Scientist: A cysteine sits on a strand of this site, with acidic and aromatic side chains around it. The target is a CXXC motif containing zinc binding protein from Cyclophyllidea, possibly just one domain of it.

Its sequence is MPLFDLLFSARLEGVRELLPSGEDFRWYIKVKCTNCMEEHENVVYVCALEQEPIKGSRGLTNLKLKCKFCGRENSADIVEGSVKAYHEEESEKMRPIVRFECRGLEPLTFSPRVGWRVVSSSNSATVFDDVDLGQGEWADYDEAGDQCVEIFDVTSEFCKVASAPHK

The starting design, a minibinder of 64 residues, is GIIFKLKMDDGSIKEFTFEKLIQGGKTVYEVTERYRGKEKRYIVSEEAKKEIYKAIIAELHAQQ

Predicted structure:
Amino acid sequence: MPLFDLLFSARLEGVRELLPSGEDFRWYIKVKCTNCMEEHENVVYVCALEQEPIKGSRGLTNLKLKCKFCGRENSADIVEGSVKAYHEEESEKMRPIVRFECRGLEPLTFSPRVGWRVVSSSNSATVFDDVDLGQGEWADYDEAGDQCVEIFDVTSEFCKVASAPHK
Amino acid sequence: GIIFKLKMDDGSIKEFTFEKLIQGGKTVYEVTERYRGKEKRYIVSEEAKKEIYKAIIAELHAQQ
């Protein structure tokens, strides 16, 4: 059962917490088909609220994608409960923030966009919603806490989850 | 560096870029302003950077 963690890193200044917020959050990714090894041309997204039936099954999937080269229908799902916030203590360290279960797909890159929630490190704990990380950085000013809030050097990579060891 | 873009009254865009530097063992910031094809650079303290941020952010919010 192929599972992939999305490892995420950013440098946080004045930020306590960075969260991919809500079930309507869109995980924009590039993928390839593992049957024919062709990359899907366009960026696609996975979203927990979006569900489609799987042919020949009672199950639902968050992303259903037919390969234009080999014709196979592939799928990807967000593993329930796997979305995690990125905290100030983790700044500049790679940490898993979501896990995908992929069937016939291999995720290649992640492109952060809007929908992030930022909590200031100030005592006021000021919240910024719908933050856009599409440029790999973001900044604002926390008026209540009288400080800059800044995110730099956003980077990520997919990591295939190792199977439980047999020995 | 952080980049802010402000729409000016003449319809053109003014850009601010901030780069963190160490000068004499202290943290300072180089600010680059680009407007109408001209570039202006200057060094500010961390406190001055905060005041510039406040002004830029207030203006960006007002433009929405």

How do they meet?

Colleague: The cysteine is the target's C148. The binder's helix lies across it and the neighbouring D140, Y141, D146 and E150. The binder's first strand meets the target's E137, A139 and F152, and its second reaches E13. All structures and outcomes here are computed, with no experimental check.

Scientist: What does I3T do in the binder's first strand?

Colleague: It gives a predicted gain. I3 only grazes the target's E137, whereas T3 makes a backbone hydrogen bond to it, and the binder's I2 now reaches the target's E150. Threonine suits strands and may let this one settle closer. This mutant becomes the reference, the best design so far, on which further mutations are made.

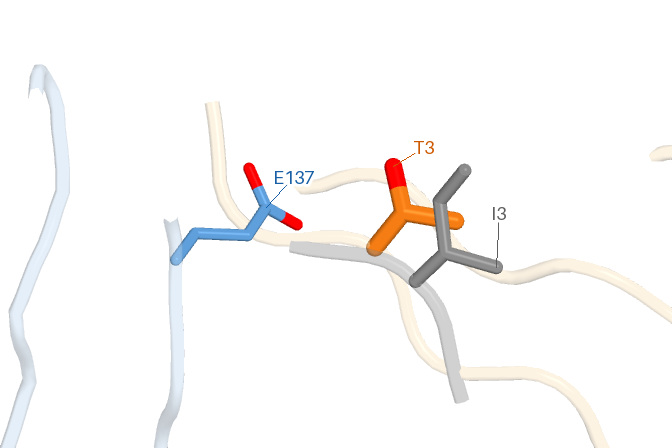
I3T beside the target's E137, with the old side chain gray, the new one orange and target residues blue. Dashes in these pictures mark polar contacts in a single prediction; some don't hold up in repeat predictions, and the text doesn't count them.

Scientist: And K40I, in the fourth strand?

Colleague: Computed binding is about the same. Neither side chain has a lasting contact with the target, which probably explains the indifference. The binder's K49 slips off the target's C148 at no evident cost. K40 stays.

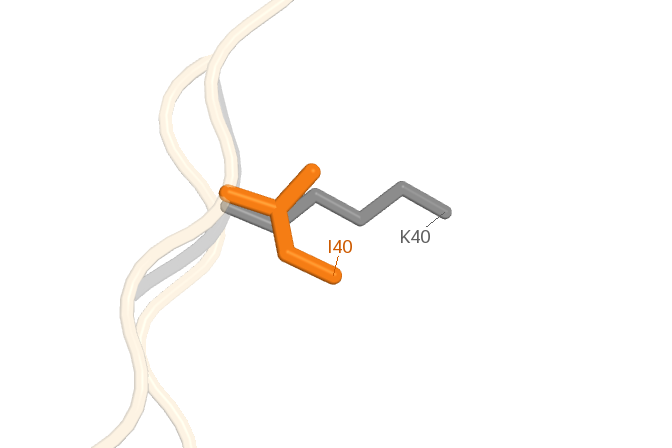
K40I, with no target residue near enough to draw.

Scientist: What about K20S, in the second strand?

Colleague: That is a predicted loss. K20 forms a salt bridge with the target's E13, while the short, neutral serine merely brushes the target's R11. The binder's K49 also leaves C148. The missing charge pair is the likely cause, and the reference keeps K20.

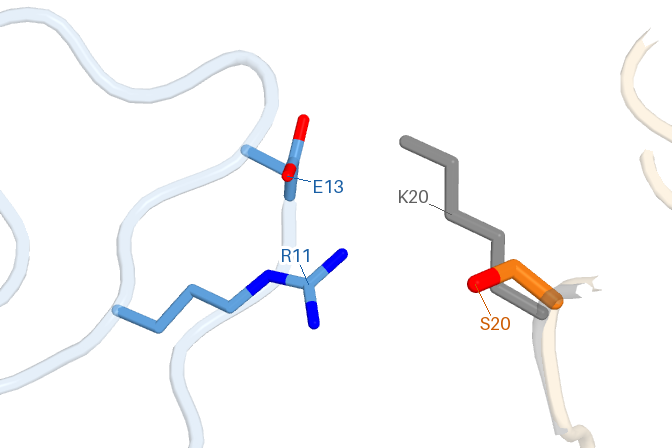
K20S with the target's R11 and E13.

Scientist: How does K49V fare in the helix?

Colleague: Computed binding goes down sharply. In the reference, K49 lies against the target's C148 and makes a salt bridge with E150. Valine is short and uncharged, and favors helices less. The mutant cannot be placed reliably on the target, so there are no new contacts to interpret. It is dropped.

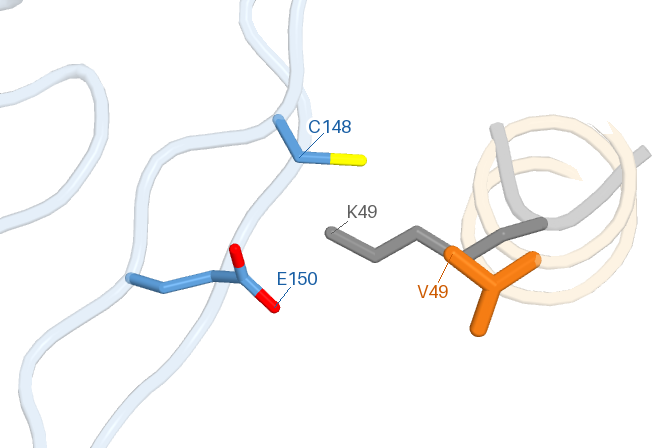
K49V with the target's C148 and E150.

Scientist: What happens with K20I?

Colleague: It is predicted to diminish binding. Isoleucine gives up the salt bridge to E13 for glancing contact with the target's R11 and F152, and the binder's K50 loses touch with C148. Since neither a small polar residue nor a hydrophobic one replaces K20, its charge seems to be what counts.

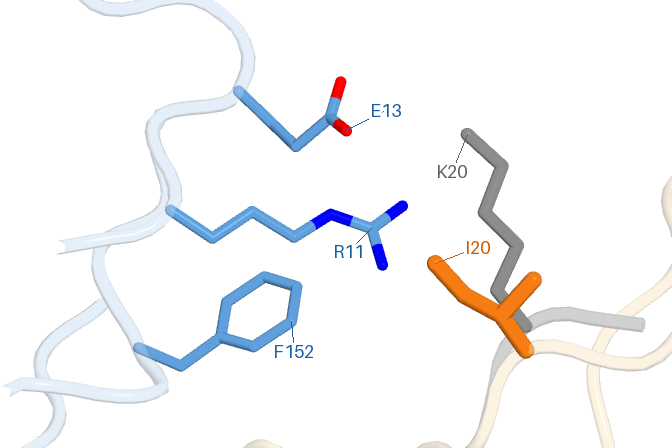
K20I with the target's R11, E13 and F152.

Scientist: And K54I, in the helix?

Colleague: There is no appreciable predicted change. Both side chains rest against the target's Y141, though the binder's K49 loses its C148 contact. An aromatic ring can presumably accept either isoleucine or the hydrocarbon stretch of lysine. The reference keeps K54.

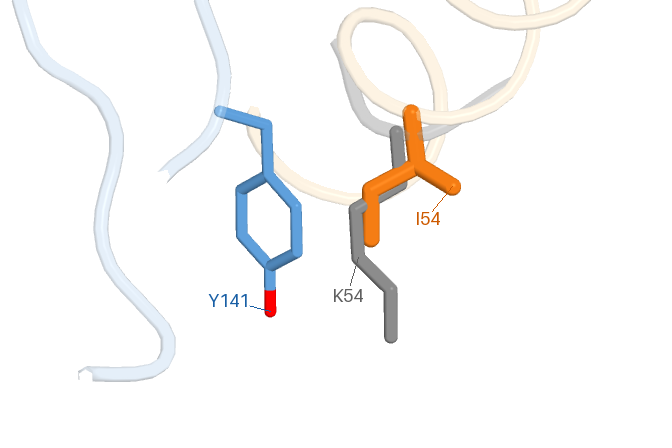
K54I with the target's Y141.

Scientist: What does K49L give?

Colleague: A large predicted loss. The lysine's contacts with C148 and E150 give way to an uncertain binding position. Leucine is comfortable in helices, so valine's poor helix preference is unlikely to be the whole story. Both lack the positive charge that pairs with E150, and K49 stays.

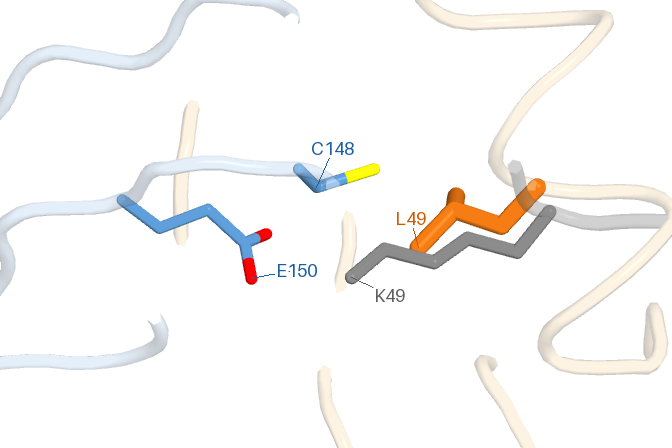
K49L with the target's C148 and E150.

Scientist: How about Y53N, one helical turn along?

Colleague: Computed binding falls steeply. Y53 covers the target's C148 and E150 and hydrogen bonds to E150. With asparagine, no dependable arrangement of the complex emerges. A small polar side chain probably cannot cover the same surface, and the mutant is set aside.

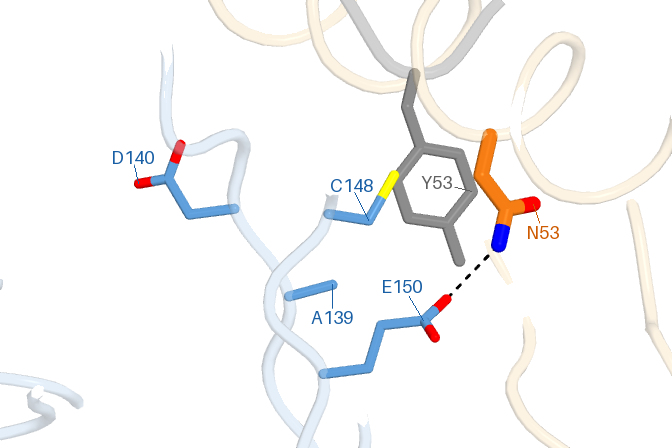
Y53N with the target's A139, D140, C148 and E150.

Scientist: What does I2R do in the first strand?

Colleague: It is predicted to diminish binding greatly. I2 nestles among the target's E137, A139, E150 and F152. Arginine gives up E150, adds W138 and forms a salt bridge with E137, while the binder's H61 gains a hydrogen bond to D140. But T3 loses its backbone hydrogen bond and K49 leaves C148. The new polar contacts apparently cannot make up for displacing a compact hydrophobic residue, so I2 stays.

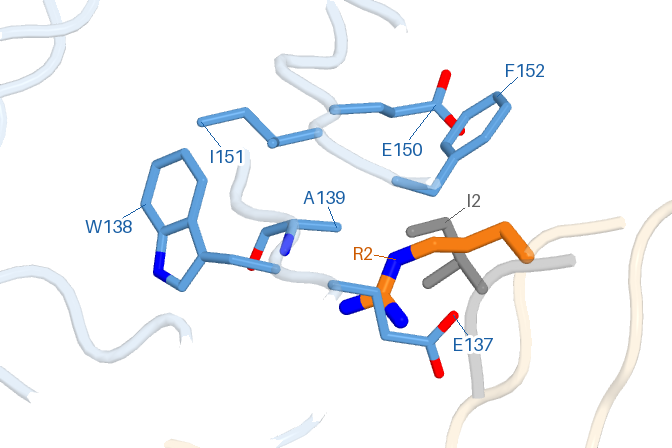
I2R with the target's E137, W138, A139, E150, I151 and F152.

Scientist: And Y53E?

Colleague: Computed binding goes down. Glutamate still touches C148 and E150, but it replaces the hydrogen bond with a negative charge beside E150's own, which probably repels. The binder's I57 gains contact with A139, while I2 loses E137, K49 loses C148 and K50 loses Y141. The mutation is not kept.

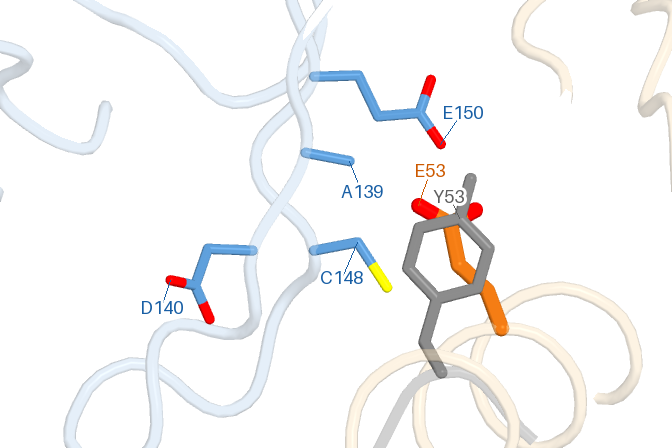
Y53E with the target's A139, D140, C148 and E150.

Scientist: What about Y53F?

Colleague: It is predicted to boost binding substantially. Without the hydroxyl, the hydrogen bond to E150 disappears, yet the ring keeps C148 and E150 and extends its contact to the target's A139, D140 and Y141. The binder's K54 gains a salt bridge with E143, and I57 reaches A139. Freed from accommodating the hydroxyl, the ring may sit better on the sheet. The reference now carries I3T+Y53F.

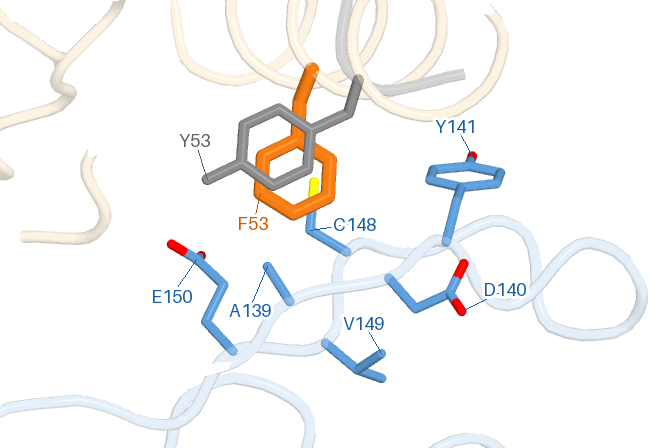
Y53F with the target's A139, D140, Y141, C148, V149 and E150.

Scientist: How does F4L fare in the first strand?

Colleague: Computed binding goes up. F4 presses against the target's A139, whereas leucine hardly reaches it. The binder's F53 also loses Y141, and I57 loses A139, so the contacts do not explain the gain. The reference becomes I3T+F4L+Y53F.

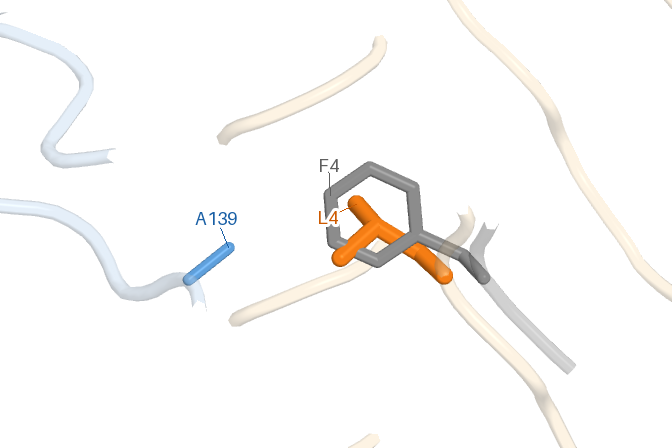
F4L with the target's A139.

Scientist: What comes of K49Y?

Colleague: A heavy predicted loss. Tyrosine keeps the C148 contact and hydrogen bonds to E150 in place of the salt bridge, while the binder's K50 comes away from C148. As with valine and leucine, the charge is gone, and a neutral hydrogen bond seems a poor substitute. K49 remains.

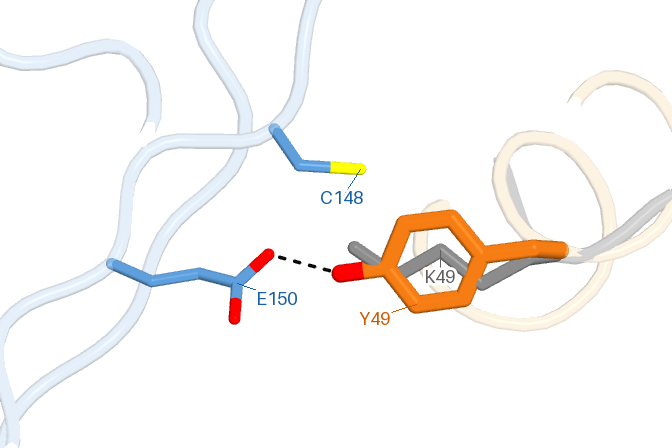
K49Y with the target's C148 and E150.

Scientist: And F53Q?

Colleague: That is predicted to diminish binding. F53 spans the target's A139, C148 and E150. Glutamine keeps only C148 of these and adds a hydrogen bond to the backbone of D140, while the binder's K49 loses C148. Together with asparagine and glutamate, this suggests that a broad nonpolar ring matters more here than polar bonding. F53 stays.

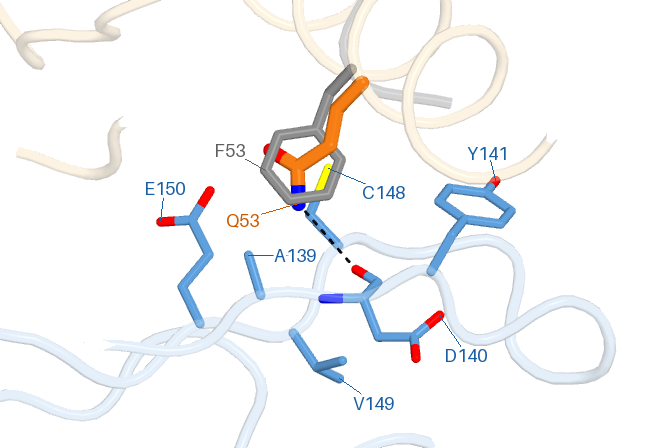
F53Q with the target's A139, D140, Y141, C148, V149 and E150.

Scientist: What does K49L do now that the reference has L4 and F53?

Colleague: Computed binding again drops sharply. The lysine's C148 contact and E150 salt bridge are removed, and the binder has no trustworthy placement. The improvements elsewhere do not appear to relieve the need for that charge, so the reference is unchanged.

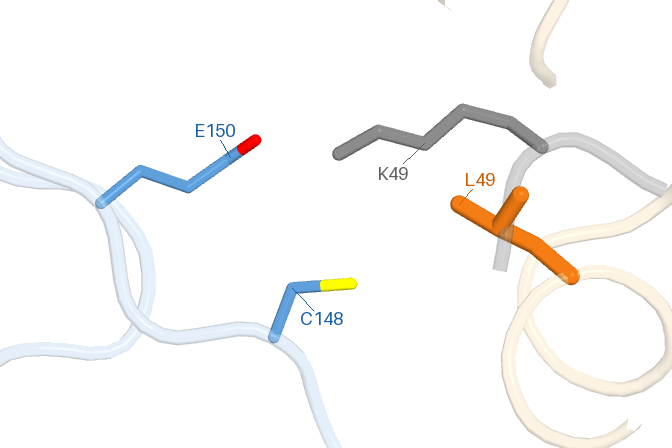
K49L with the target's C148 and E150.

Scientist: How about G1L, at the binder's N terminus?

Colleague: It brings a predicted loss. Glycine skims the target's E137 and F152, and leucine does little more, adding a faint touch on D153. Meanwhile the binder's I2 loses E150. The extra bulk may nudge that neighbour out of place, and G1 is retained.

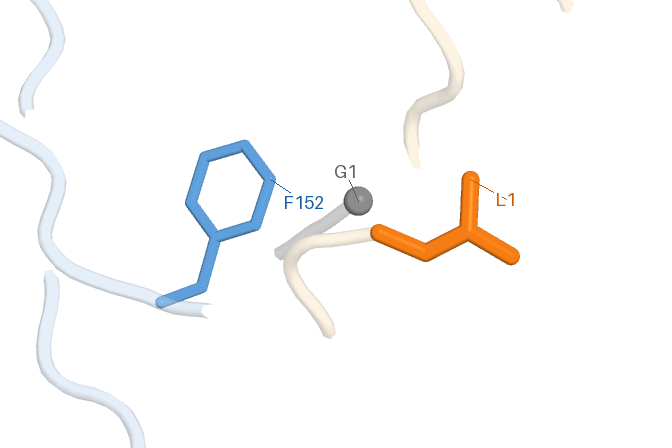
G1L with the target's F152.

Scientist: What does I2K give?

Colleague: Computed binding goes down a long way. Lysine keeps contact with the target's E150 and F152 and forms a salt bridge with E150, but lets go of E137 and A139. Like arginine, it finds an acidic partner and still does much worse, suggesting that this spot prefers a branched hydrophobic side chain. I2 stays.

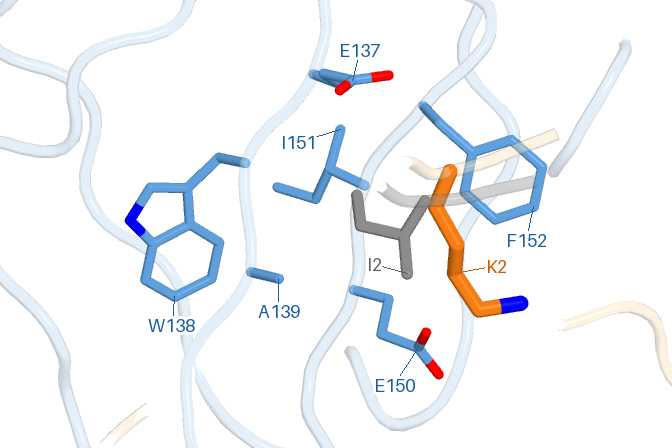
I2K with the target's E137, W138, A139, E150, I151 and F152.

Scientist: And K50V, in the helix?

Colleague: Predicted binding holds about level. K50 lies against the target's Y141, D146 and C148, with both a salt bridge to D146 and a hydrogen bond to its backbone. Valine keeps only Y141 and C148. The D146 interactions therefore seem dispensable, perhaps because water competes for them. The reference keeps K50.

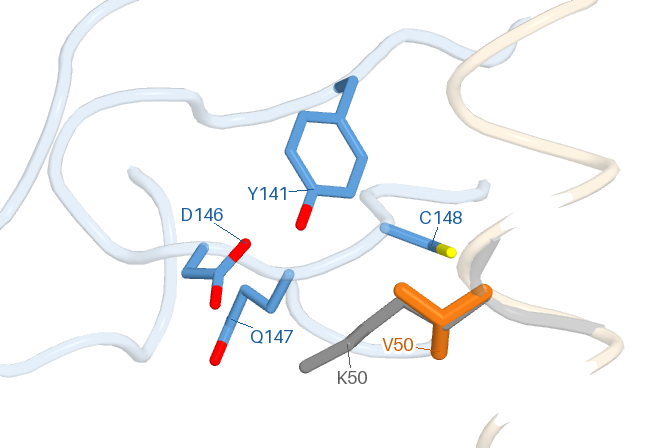
K50V with the target's Y141, D146, Q147 and C148.

Scientist: Which design comes out best overall?

Colleague: I3T+F4L+Y53F, with a large predicted gain over the start and a confidently modelled interface.

Its sequence is GITLKLKMDDGSIKEFTFEKLIQGGKTVYEVTERYRGKEKRYIVSEEAKKEIFKAIIAELHAQQ

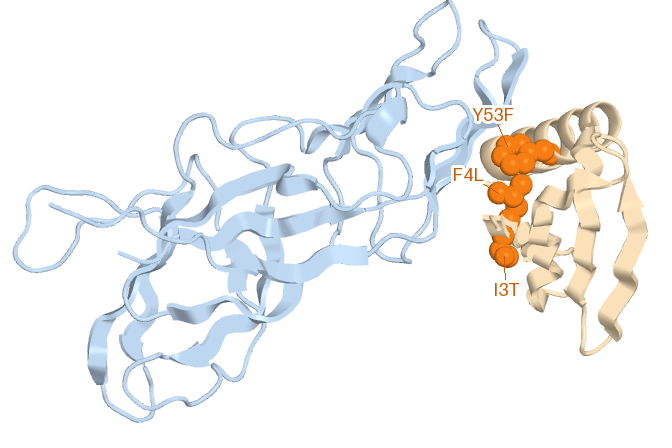
The whole final complex, with the target pale blue, the binder pale orange and side chains that differ from the start as orange spheres.

Scientist: So what does this target want from a binder?

Colleague: The predictions favor nonpolar side chains on the target's A139, C148 and F152, with positive charges at particular places nearby. On the binder, that means phenylalanine at 53 across A139, C148 and E150, and isoleucine at 2 against A139 and F152. Lysine at 49 pairs with the target's E150, and lysine at 20 with E13, despite the like charge of R11 close by. Threonine is preferred at 3, where it has a backbone hydrogen bond to E137, and leucine at 4, for reasons that remain unclear.

The binder's K50 and K54 meet Y141 and nearby acidic residues, but each tolerates the hydrophobic replacement tried, although K54I is tested only before the E143 salt bridge appears. I57 and H61 complete the interface around D140 and Y141, and neither is varied.

The predictions argue against removing the charge at 49 or 20, putting a positive charge at 2, replacing the ring at 53 with a polar or acidic side chain, and adding leucine's bulk at 1. Acidic as this surface is, a new salt bridge or hydrogen bond is not expected to help if it comes at the expense of a good hydrophobic fit.